# Antibody Recognition of an ArsR-Family Regulator: Stepwise Changes at the Interface

An exposed phenylalanine is the most distinctive feature of the site studied here. It lies in a helix of a DNA-binding transcriptional regulator of the ArsR family, from Actinomycetes. ArsR-family proteins typically use a winged-helix fold to bind DNA and control genes. The binder was an antibody Fv, a paired heavy-chain and light-chain variable domain. Both the structures and the changes in binding were computed, never measured.

Target sequence: MTHVADLHTVLAALAEPVRLEMTRRLFVTGEAVGCAALYDTVTKATASHHFKILREAGIVERHALGQGAAYTLRFEEVEAAYPGLLAAVLNAAPTR

Starting antibody sequence: VH: EVQLVESGGVLVKPGGSLKLSCAASGFTFSKYNMSWVRQTPEKRLEWVATISLYVNKTYYTDDVKGRFTVSRDNARNNLFLQMSHLRSEDTGIYYCSRTDPLLQKGFWGRGTTLTVSS VL: DIQMTQSPTSLSVSVGETVTITCRISENSDYLLAWYQQKEGKSPQLLVYASDKLEDGVPSRFSGSGSGTQYSLKINSLQSEDFGNYYCQHSSFGLHTFGGGTKVEIK

Here is the predicted structure of the unmutated complex.
């Protein structure tokens, strides 16, 4: 069964500005988003690193779709583990 | 069985206002982004508006910004499109659309016809 | 806004011919593309999602392909029930864009 990491790991994953913005974009759109649409200024390799951290924390899920990859927010799973956490953090996140 | 049933389309004069409704059933409405798409008499498809599931964030095509408002009532499984300052180019069939959040597969209702004419 | 150019705008073809419809997106992106078919008097029906995956019940003579800025729908050995209008659709961040449509009609 897919798990959500402990609270410390989840919070650490969201604390980094690039990962916070990646997660915020998934939250506001409510649908799968292609990898390239989730970051602006970092390299593809740096973005892959950040996606790995978010995946391992259980916050996002990667899907091989079309000719590339897309991500979804594991909102229901994180909400079940930590009620109210994602909404509070992501609604407070500044728009980049 | 998934169903989307649009209603409210009528003949309206330019400058007028109208509210379209879409009744949804057969799925968990609150778990989907919902959209309005219109088809012009020339058979072009034009996306109009989307309302997202998590924060009710709304998105509009440029042409309708400031004139149209999309909203939803998750308790009653209804999607709405409030339209004002209607123009002849708003004439068309208005479809309610549900989009699968992962696969982005669209499911469309039967449509309701709006005519904006003198 | 993302611009989409769908071509050709119309095709006049015979049953049994192979048809290719293309959709170009103004910017390179890793976005999912869908293809819809609309027959006279009906609402659009999904054919292909995620650029290359067939919706359940769609005949295998339909296929989608492409990546980046260019995508195609191919109809092998077109049948009489395939006449109608075809549209590509792209979506990102709750924004959706449709191609201008392709009318496929009998020669």

Numbering runs sequentially along each chain. The phenylalanine is target Phe27. Around it lie target Val28, Gly30 and Phe75, largely nonpolar, while target Glu31 and Glu76 add negative charge. A second patch, including target Val33, Ala37, Leu65 and Ala70, is also mostly nonpolar.

In the starting model, heavy-chain Tyr54 and Val55 covered target Phe27, and heavy-chain Lys31 formed a salt bridge with target Glu76. Light-chain Phe93 reached target Arg25, Thr29, Val33 and Ala37. Each step below altered the incumbent, the best design up to that point.

## Step 1. Heavy-chain Y54F

This change in CDR-H2 removed a hydroxyl group but kept the aromatic ring. Tyr54 had packed against target Phe27, Gly30 and Phe75. Binding was predicted to stay about the same, so the incumbent was kept. Phe54 held all three contacts and added target Leu73. The ring probably supplies most of this residue's contribution, which would explain why losing the hydroxyl mattered little.

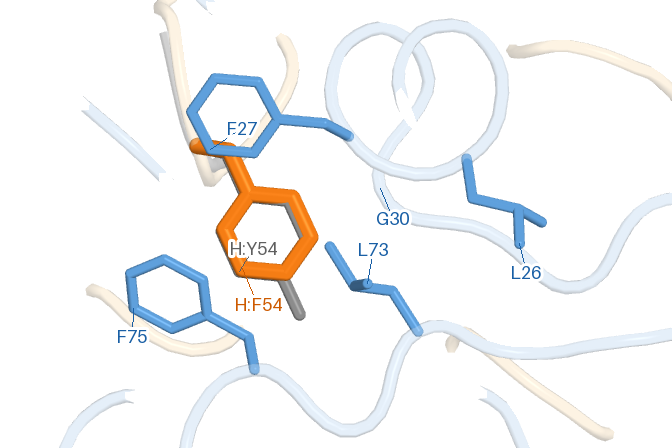
Close-up of heavy-chain Y54F with target Leu26, Phe27, Gly30, Leu73 and Phe75 in blue, the old side chain in gray and the new one in orange. Only one of the repeated predictions is pictured each time, with dashes for its possible hydrogen bonds; the text counts only contacts that most of the models share.

## Step 2. Heavy-chain L102I + light-chain D30R

Leu102, in CDR-H3, had packed on target His63. Asp30, in CDR-L1, had made only slight contact with target Gly34. Together the changes were predicted to weaken binding greatly, and the incumbent stayed in place. Neither new residue could be placed reliably in the model, so no new contacts can be described. The contacts do not explain the size of the loss, nor show which change caused it.

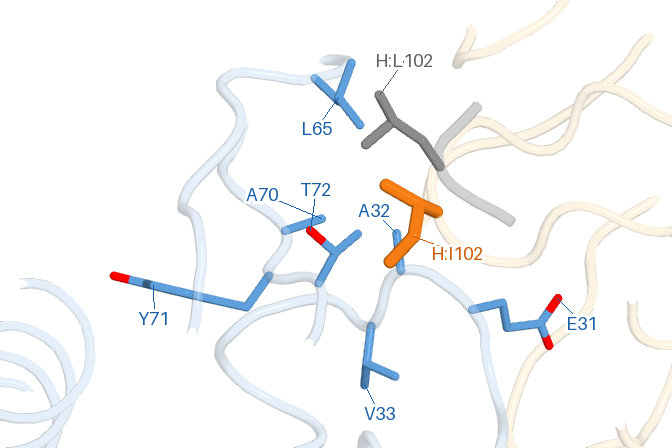
Close-up of heavy-chain L102I, laid onto the earlier design's pose, with target Glu31, Ala32, Val33, Leu65, Ala70, Tyr71 and Thr72.

## Step 3. Light-chain D30I

Here Asp30 was changed alone, from a charged side chain to a branched nonpolar one. Its only contact had been the slight one with target Gly34. No real change in binding was predicted, and the incumbent was retained. Ile30 made no lasting contact with the target. Since Asp30 had contributed so little in this model, its loss was probably easy to absorb.

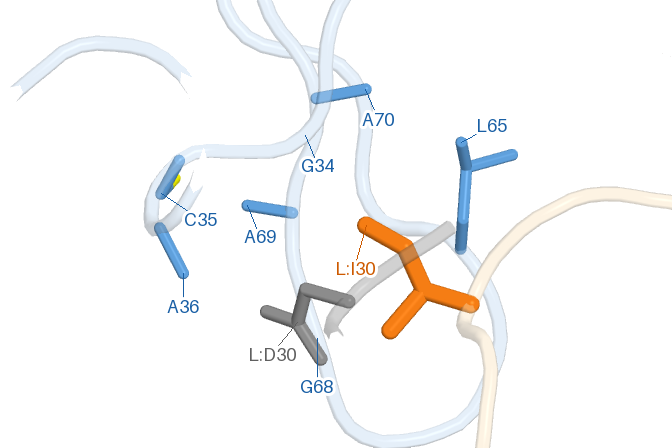
Close-up of light-chain D30I with target Gly34, Cys35, Ala36, Leu65, Gly68, Ala69 and Ala70.

## Step 4. Heavy-chain N33Y

Asn33, in CDR-H1, had used its side chain to hydrogen-bond to the backbone of target Thr29. Replacing it with tyrosine put a much larger aromatic group at this position. The change was predicted to weaken binding greatly, so Asn33 remained in the incumbent. Tyr33 had no reliable placement in the model. Its bulk may simply have been too great for the space asparagine had filled.

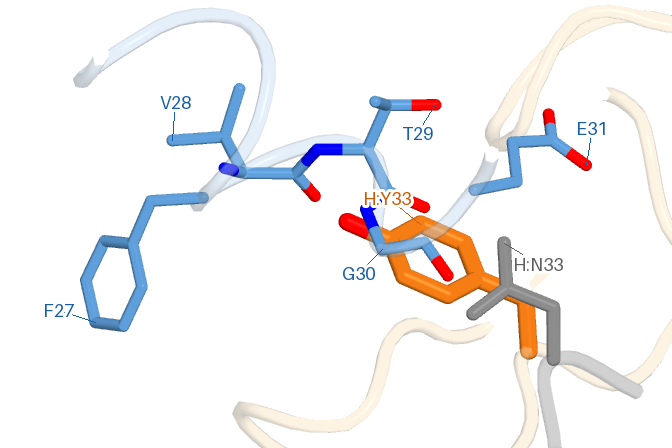
Close-up of heavy-chain N33Y, laid onto the earlier design's pose, with target Phe27, Val28, Thr29, Gly30 and Glu31.

## Step 5. Heavy-chain V55T

Val55, in CDR-H2, had packed on target Phe27. Threonine is similar in size but carries a hydroxyl group. This change was predicted to strengthen binding, and V55T was carried forward into a new incumbent. Thr55 still packed on target Phe27, while heavy-chain Asn33 gained a hydrogen bond to target Glu31. That same bond had appeared in step 1 without a benefit, so the contacts give no firm reason for the gain.

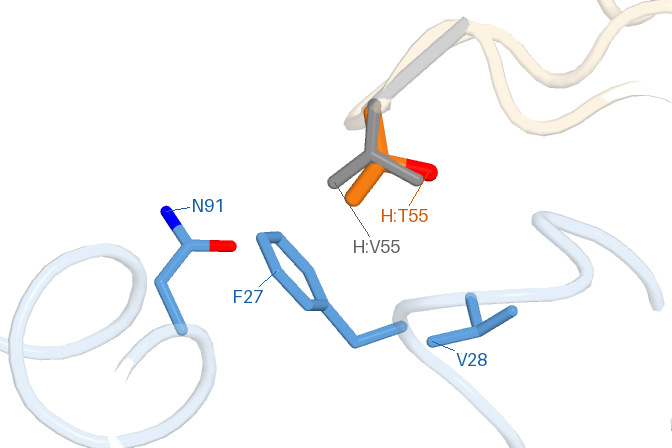
Close-up of heavy-chain V55T with target Phe27, Val28 and Asn91.

## Step 6. Light-chain A50R

Ala50, in CDR-L2, had no lasting contact with the target. Arginine brought length and positive charge. Binding was predicted to weaken, and the incumbent kept its alanine. Arg50 did reach target Leu65, but heavy-chain Lys31 lost its packing on target Glu76. A charged side chain set against a nonpolar leucine is a poor chemical match, which may account for the loss.

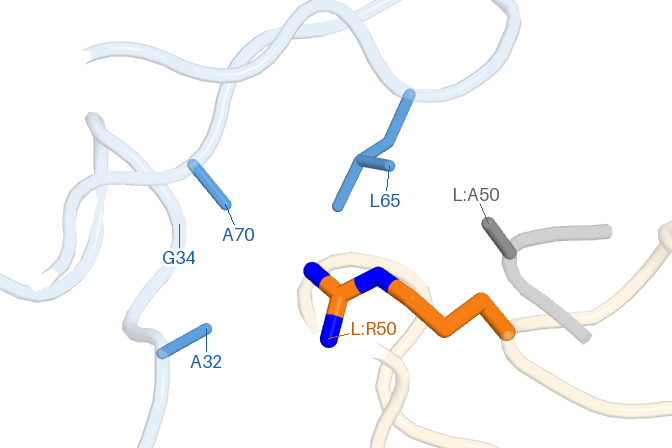
Close-up of light-chain A50R with target Ala32, Gly34, Leu65 and Ala70.

## Step 7. Light-chain F93L

In the incumbent, Phe93 of CDR-L3 packed on target Thr29 and Val33. Leucine is also nonpolar, but smaller and without a ring. The change was predicted to strengthen binding, and F93L joined V55T in the incumbent. Leu93 contacted target Arg25, Thr29, Val33 and Ala37. Elsewhere, light-chain Leu32 gained packing on target Ala32, and heavy-chain Leu102 moved from target His63 to Thr72. The smaller side chain may have settled more closely among these residues.

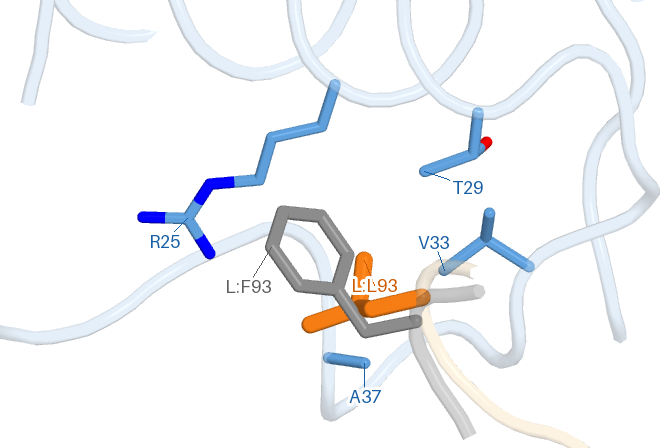
Close-up of light-chain F93L with target Arg25, Thr29, Val33 and Ala37.

## Step 8. Light-chain Y31W + light-chain L93Y

Tyr31, in CDR-L1, had packed on target Leu65, Gly66, Gln67 and Gly68. Leu93 had its four contacts from step 7. The pair was predicted to weaken binding, and neither change was kept. Trp31 shifted to target Ala32, Val33, Gly34, Leu65 and Ala70, while Tyr93 retained only Arg25 and Thr29. Light-chain Leu32 also lost target Ala32. The added aromatic bulk may have crowded the nonpolar patch, though the two effects cannot be separated.

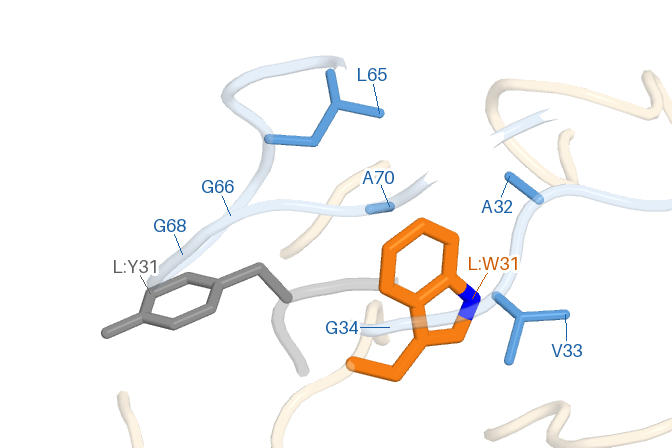
Close-up of light-chain Y31W with target Ala32, Val33, Gly34, Leu65, Gly66, Gly68 and Ala70.

## Step 9. Heavy-chain P101V + light-chain Y31G

Pro101, in CDR-H3, had shared a backbone-to-backbone hydrogen bond with target Ala32. Tyr31 again lay over target Leu65, Gly66, Gln67 and Gly68. Together, the changes were predicted to strengthen binding, and both entered the incumbent. Val101 kept the backbone bond, and Gly31 made only a slight contact with target Leu65. Light-chain Asp30 now packed on target Cys35 and hydrogen-bonded to its backbone, while heavy-chain Leu103 packed on target His63. Removing the tyrosine side chain may have made room for Asp30, but the gain belongs to the pair.

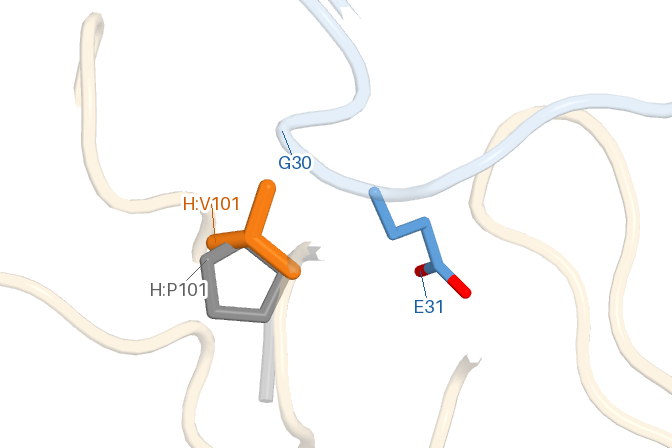
Close-up of heavy-chain P101V with target Gly30 and Glu31.

## Step 10. Heavy-chain G106A

Gly106, in CDR-H3, had no lasting contact with the target, and alanine added only a methyl group. Predicted binding was essentially unchanged, leaving the incumbent as it was. Ala106 also made no lasting contact, although light-chain His96 gained a hydrogen bond to target Glu31. The position's distance from the target probably explains its tolerance.

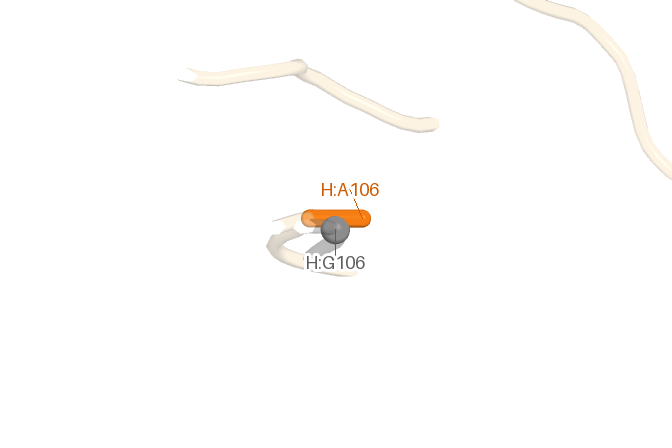
Close-up of heavy-chain G106A, with no target residue close enough to be drawn.

## Step 11. Heavy-chain Y59R + light-chain S92G

Tyr59, in CDR-H2, had packed on target Thr29 and hydrogen-bonded through its side chain to the backbone of target Val28. Ser92, in CDR-L3, had only grazed target Ala37. The pair was predicted to weaken binding, and the incumbent held. Arg59 made only slight contact with target Val28 and Thr29, and Gly92 made none that lasted. Losing the tyrosine's contacts is a plausible cause, but S92G was not tested separately.

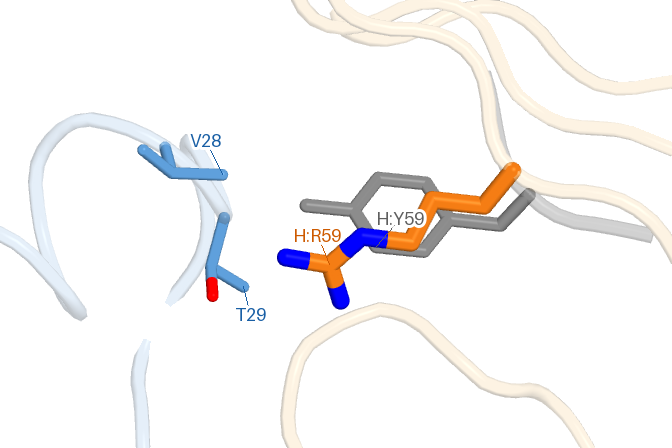
Close-up of heavy-chain Y59R with target Val28 and Thr29.

## Step 12. Heavy-chain V101L

Val101 had kept the backbone-to-backbone hydrogen bond with target Ala32. Leucine offered a slightly larger nonpolar side chain. The prediction showed no meaningful difference, so valine remained. Leu101 preserved the backbone bond and packed on target Gly30 and Glu31. The extra packing apparently added little, perhaps because the backbone bond is this position's main contribution.

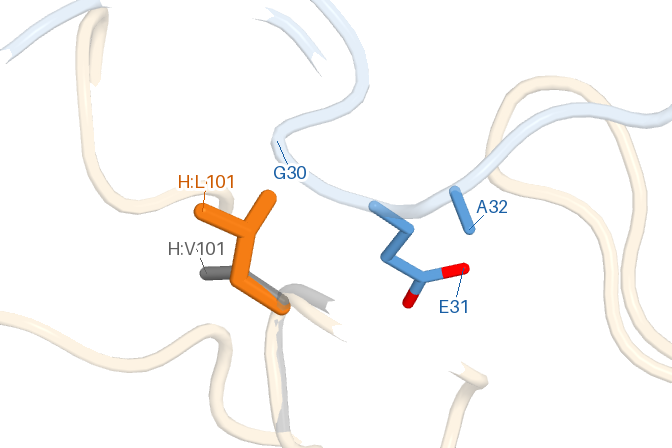
Close-up of heavy-chain V101L with target Gly30, Glu31 and Ala32.

## Step 13. Heavy-chain Q104L

Gln104, in CDR-H3, had packed on target Glu31 and hydrogen-bonded through its side chain to the backbone of target Ala32. Leucine cannot form that bond. Even so, binding was predicted to remain about the same, and the incumbent was unchanged. Leu104 had no lasting contact, and packing by Tyr59, Leu103 and light-chain Leu93 was partly lost, while light-chain His96 gained a bond to target Glu31. The glutamine's contacts may therefore contribute little.

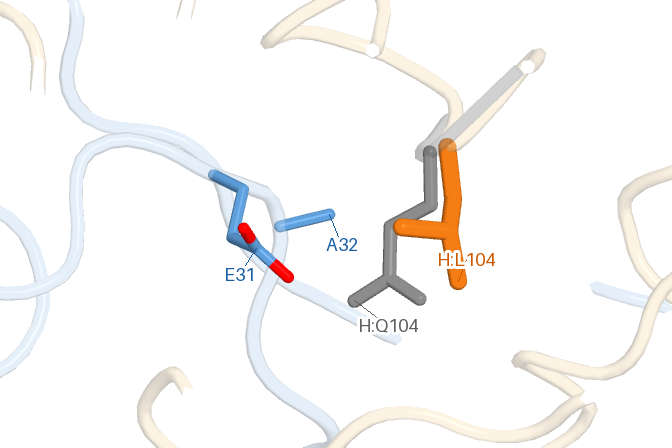
Close-up of heavy-chain Q104L with target Glu31 and Ala32.

## Step 14. Heavy-chain L103K

Leu103, also in CDR-H3, had packed on target His63. Lysine replaced it with a long, positively charged side chain. Again, little effect on binding was predicted, and leucine stayed. Lys103 made no lasting contact, and the hydrogen bonds from Val101 and Gln104 to target Ala32 disappeared. Light-chain His96 gained its bond to target Glu31. The contacts do not clearly explain why these losses cost so little.

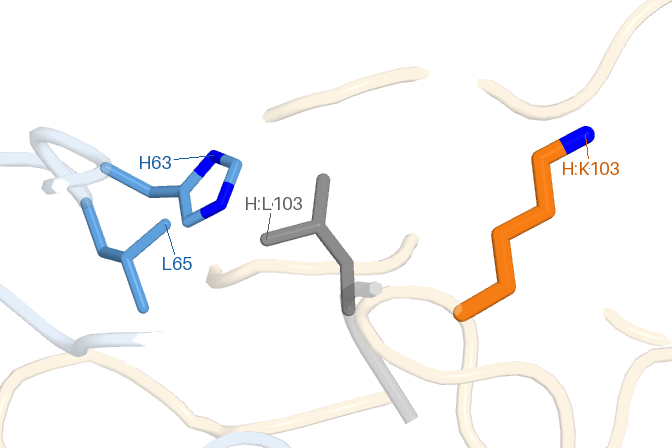
Close-up of heavy-chain L103K with target His63 and Leu65.

## Step 15. Heavy-chain T99Q + light-chain S92Y

Thr99, in CDR-H3, had touched target Glu31 only lightly, as Ser92 had target Ala37. Predicted binding held level, and neither change was adopted. Gln99 lost contact with the target, whereas Tyr92 packed on target Ala37. Leu103, Gln104 and light-chain Asp30 each lost a contact, and light-chain His96 gained one with target Glu31. Gains and losses may have offset one another.

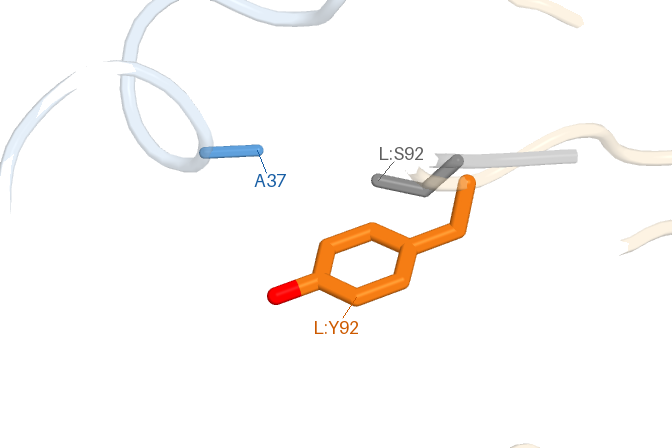
Close-up of light-chain S92Y with target Ala37.

## Step 16. Heavy-chain K57E + heavy-chain T99Q

Lys57, in CDR-H2, had packed on target Val28, and Thr99 had its light contact with target Glu31. This pair, which reversed the charge at position 57, was predicted to leave binding about the same. The incumbent stood. Glu57 barely met target Val28, and Gln99 made no lasting contact. Heavy-chain Ser52 gained packing on target Thr29 as light-chain Leu93 lost it. Valine offers no charge to pair with, which may be why the reversal was tolerated.

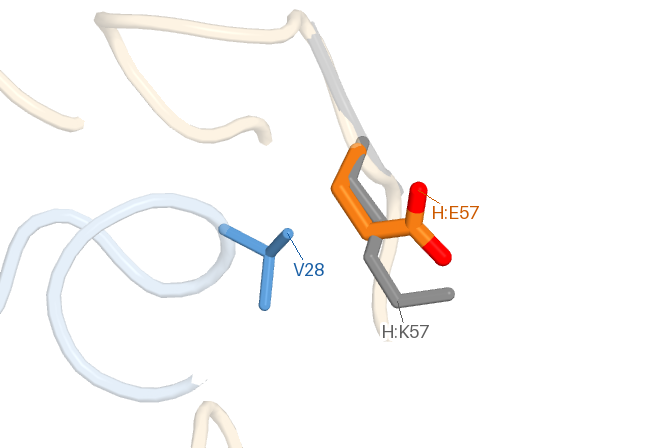
Close-up of heavy-chain K57E with target Val28.

## Step 17. Heavy-chain T99S

Thr99 was changed alone, to the smaller but still polar serine. Its contact with target Glu31 had been slight. No clear shift in binding was predicted, and threonine was kept. Ser99 made no lasting contact with the target. So little had been at stake here that the loss probably carried no weight.

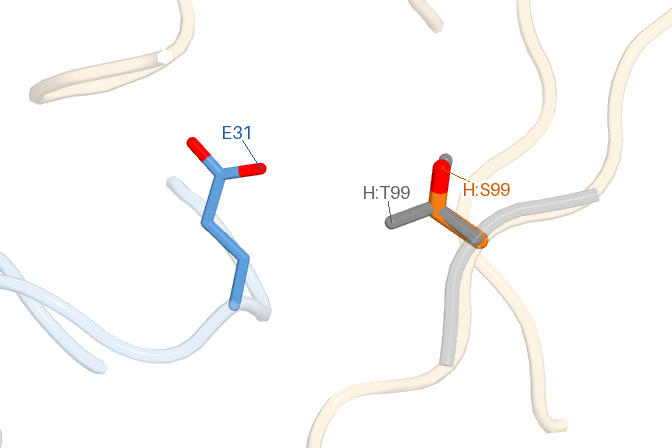
Close-up of heavy-chain T99S with target Glu31.

## The final design

The best design was the incumbent from step 9, carrying heavy-chain V55T + P101V and light-chain F93L + Y31G. It was predicted to bind far more strongly than the starting antibody.

Final antibody sequence: VH: EVQLVESGGVLVKPGGSLKLSCAASGFTFSKYNMSWVRQTPEKRLEWVATISLYTNKTYYTDDVKGRFTVSRDNARNNLFLQMSHLRSEDTGIYYCSRTDVLLQKGFWGRGTTLTVSS VL: DIQMTQSPTSLSVSVGETVTITCRISENSDGLLAWYQQKEGKSPQLLVYASDKLEDGVPSRFSGSGSGTQYSLKINSLQSEDFGNYYCQHSSLGLHTFGGGTKVEIK

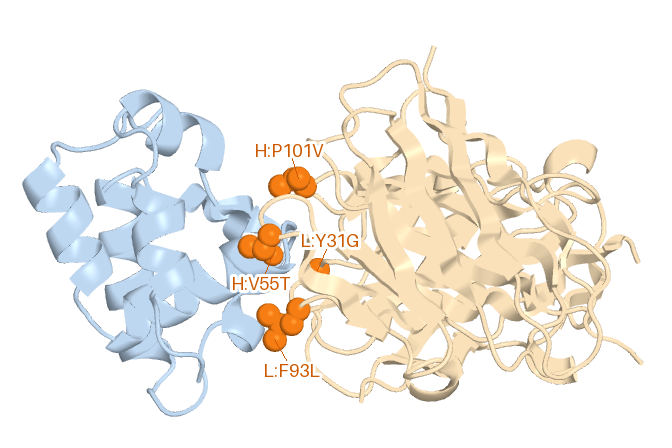
The whole final complex, with the target in pale blue, the binder in pale orange and the side chains that differ from the start as orange spheres.

## What this target wants from a binder

Around target Phe27, the predictions favor an aromatic side chain at heavy-chain position 54, where tyrosine and phenylalanine performed alike, and threonine rather than valine at 55. They favor the compact, polar asparagine at 33 and warn strongly against tyrosine there. Tyrosine at 59 also looks worth keeping, although arginine was tested only alongside S92G.

On the light chain, the predictions favor leucine over phenylalanine at 93, facing target Val33 and Ala37. Tyrosine at 93 fared worse, but only together with Trp31. Glycine at 31 belonged to a successful pair, so its own share is unknown. In the final model, light-chain Asp30 hydrogen-bonded to the backbone of target Cys35 and Ala36. D30I had been neutral earlier, before that contact formed, so the value of Asp30 in the final design remains untested. At 50, small alanine is favored over long, charged arginine.

Heavy-chain position 101 accepted valine or leucine, both of which kept the backbone bond to target Ala32. The single changes tested at 99, 103, 104 and 106 had little predicted effect, as did K57E alongside T99Q, so these positions appear more forgiving. Heavy-chain Leu102 calls for caution: L102I + D30R was strongly unfavorable, and the cause was never isolated. Overall, the predictions favor close nonpolar packing with a few well-placed polar groups, and advise against forcing bulk or charge into the tight or nonpolar parts of the site.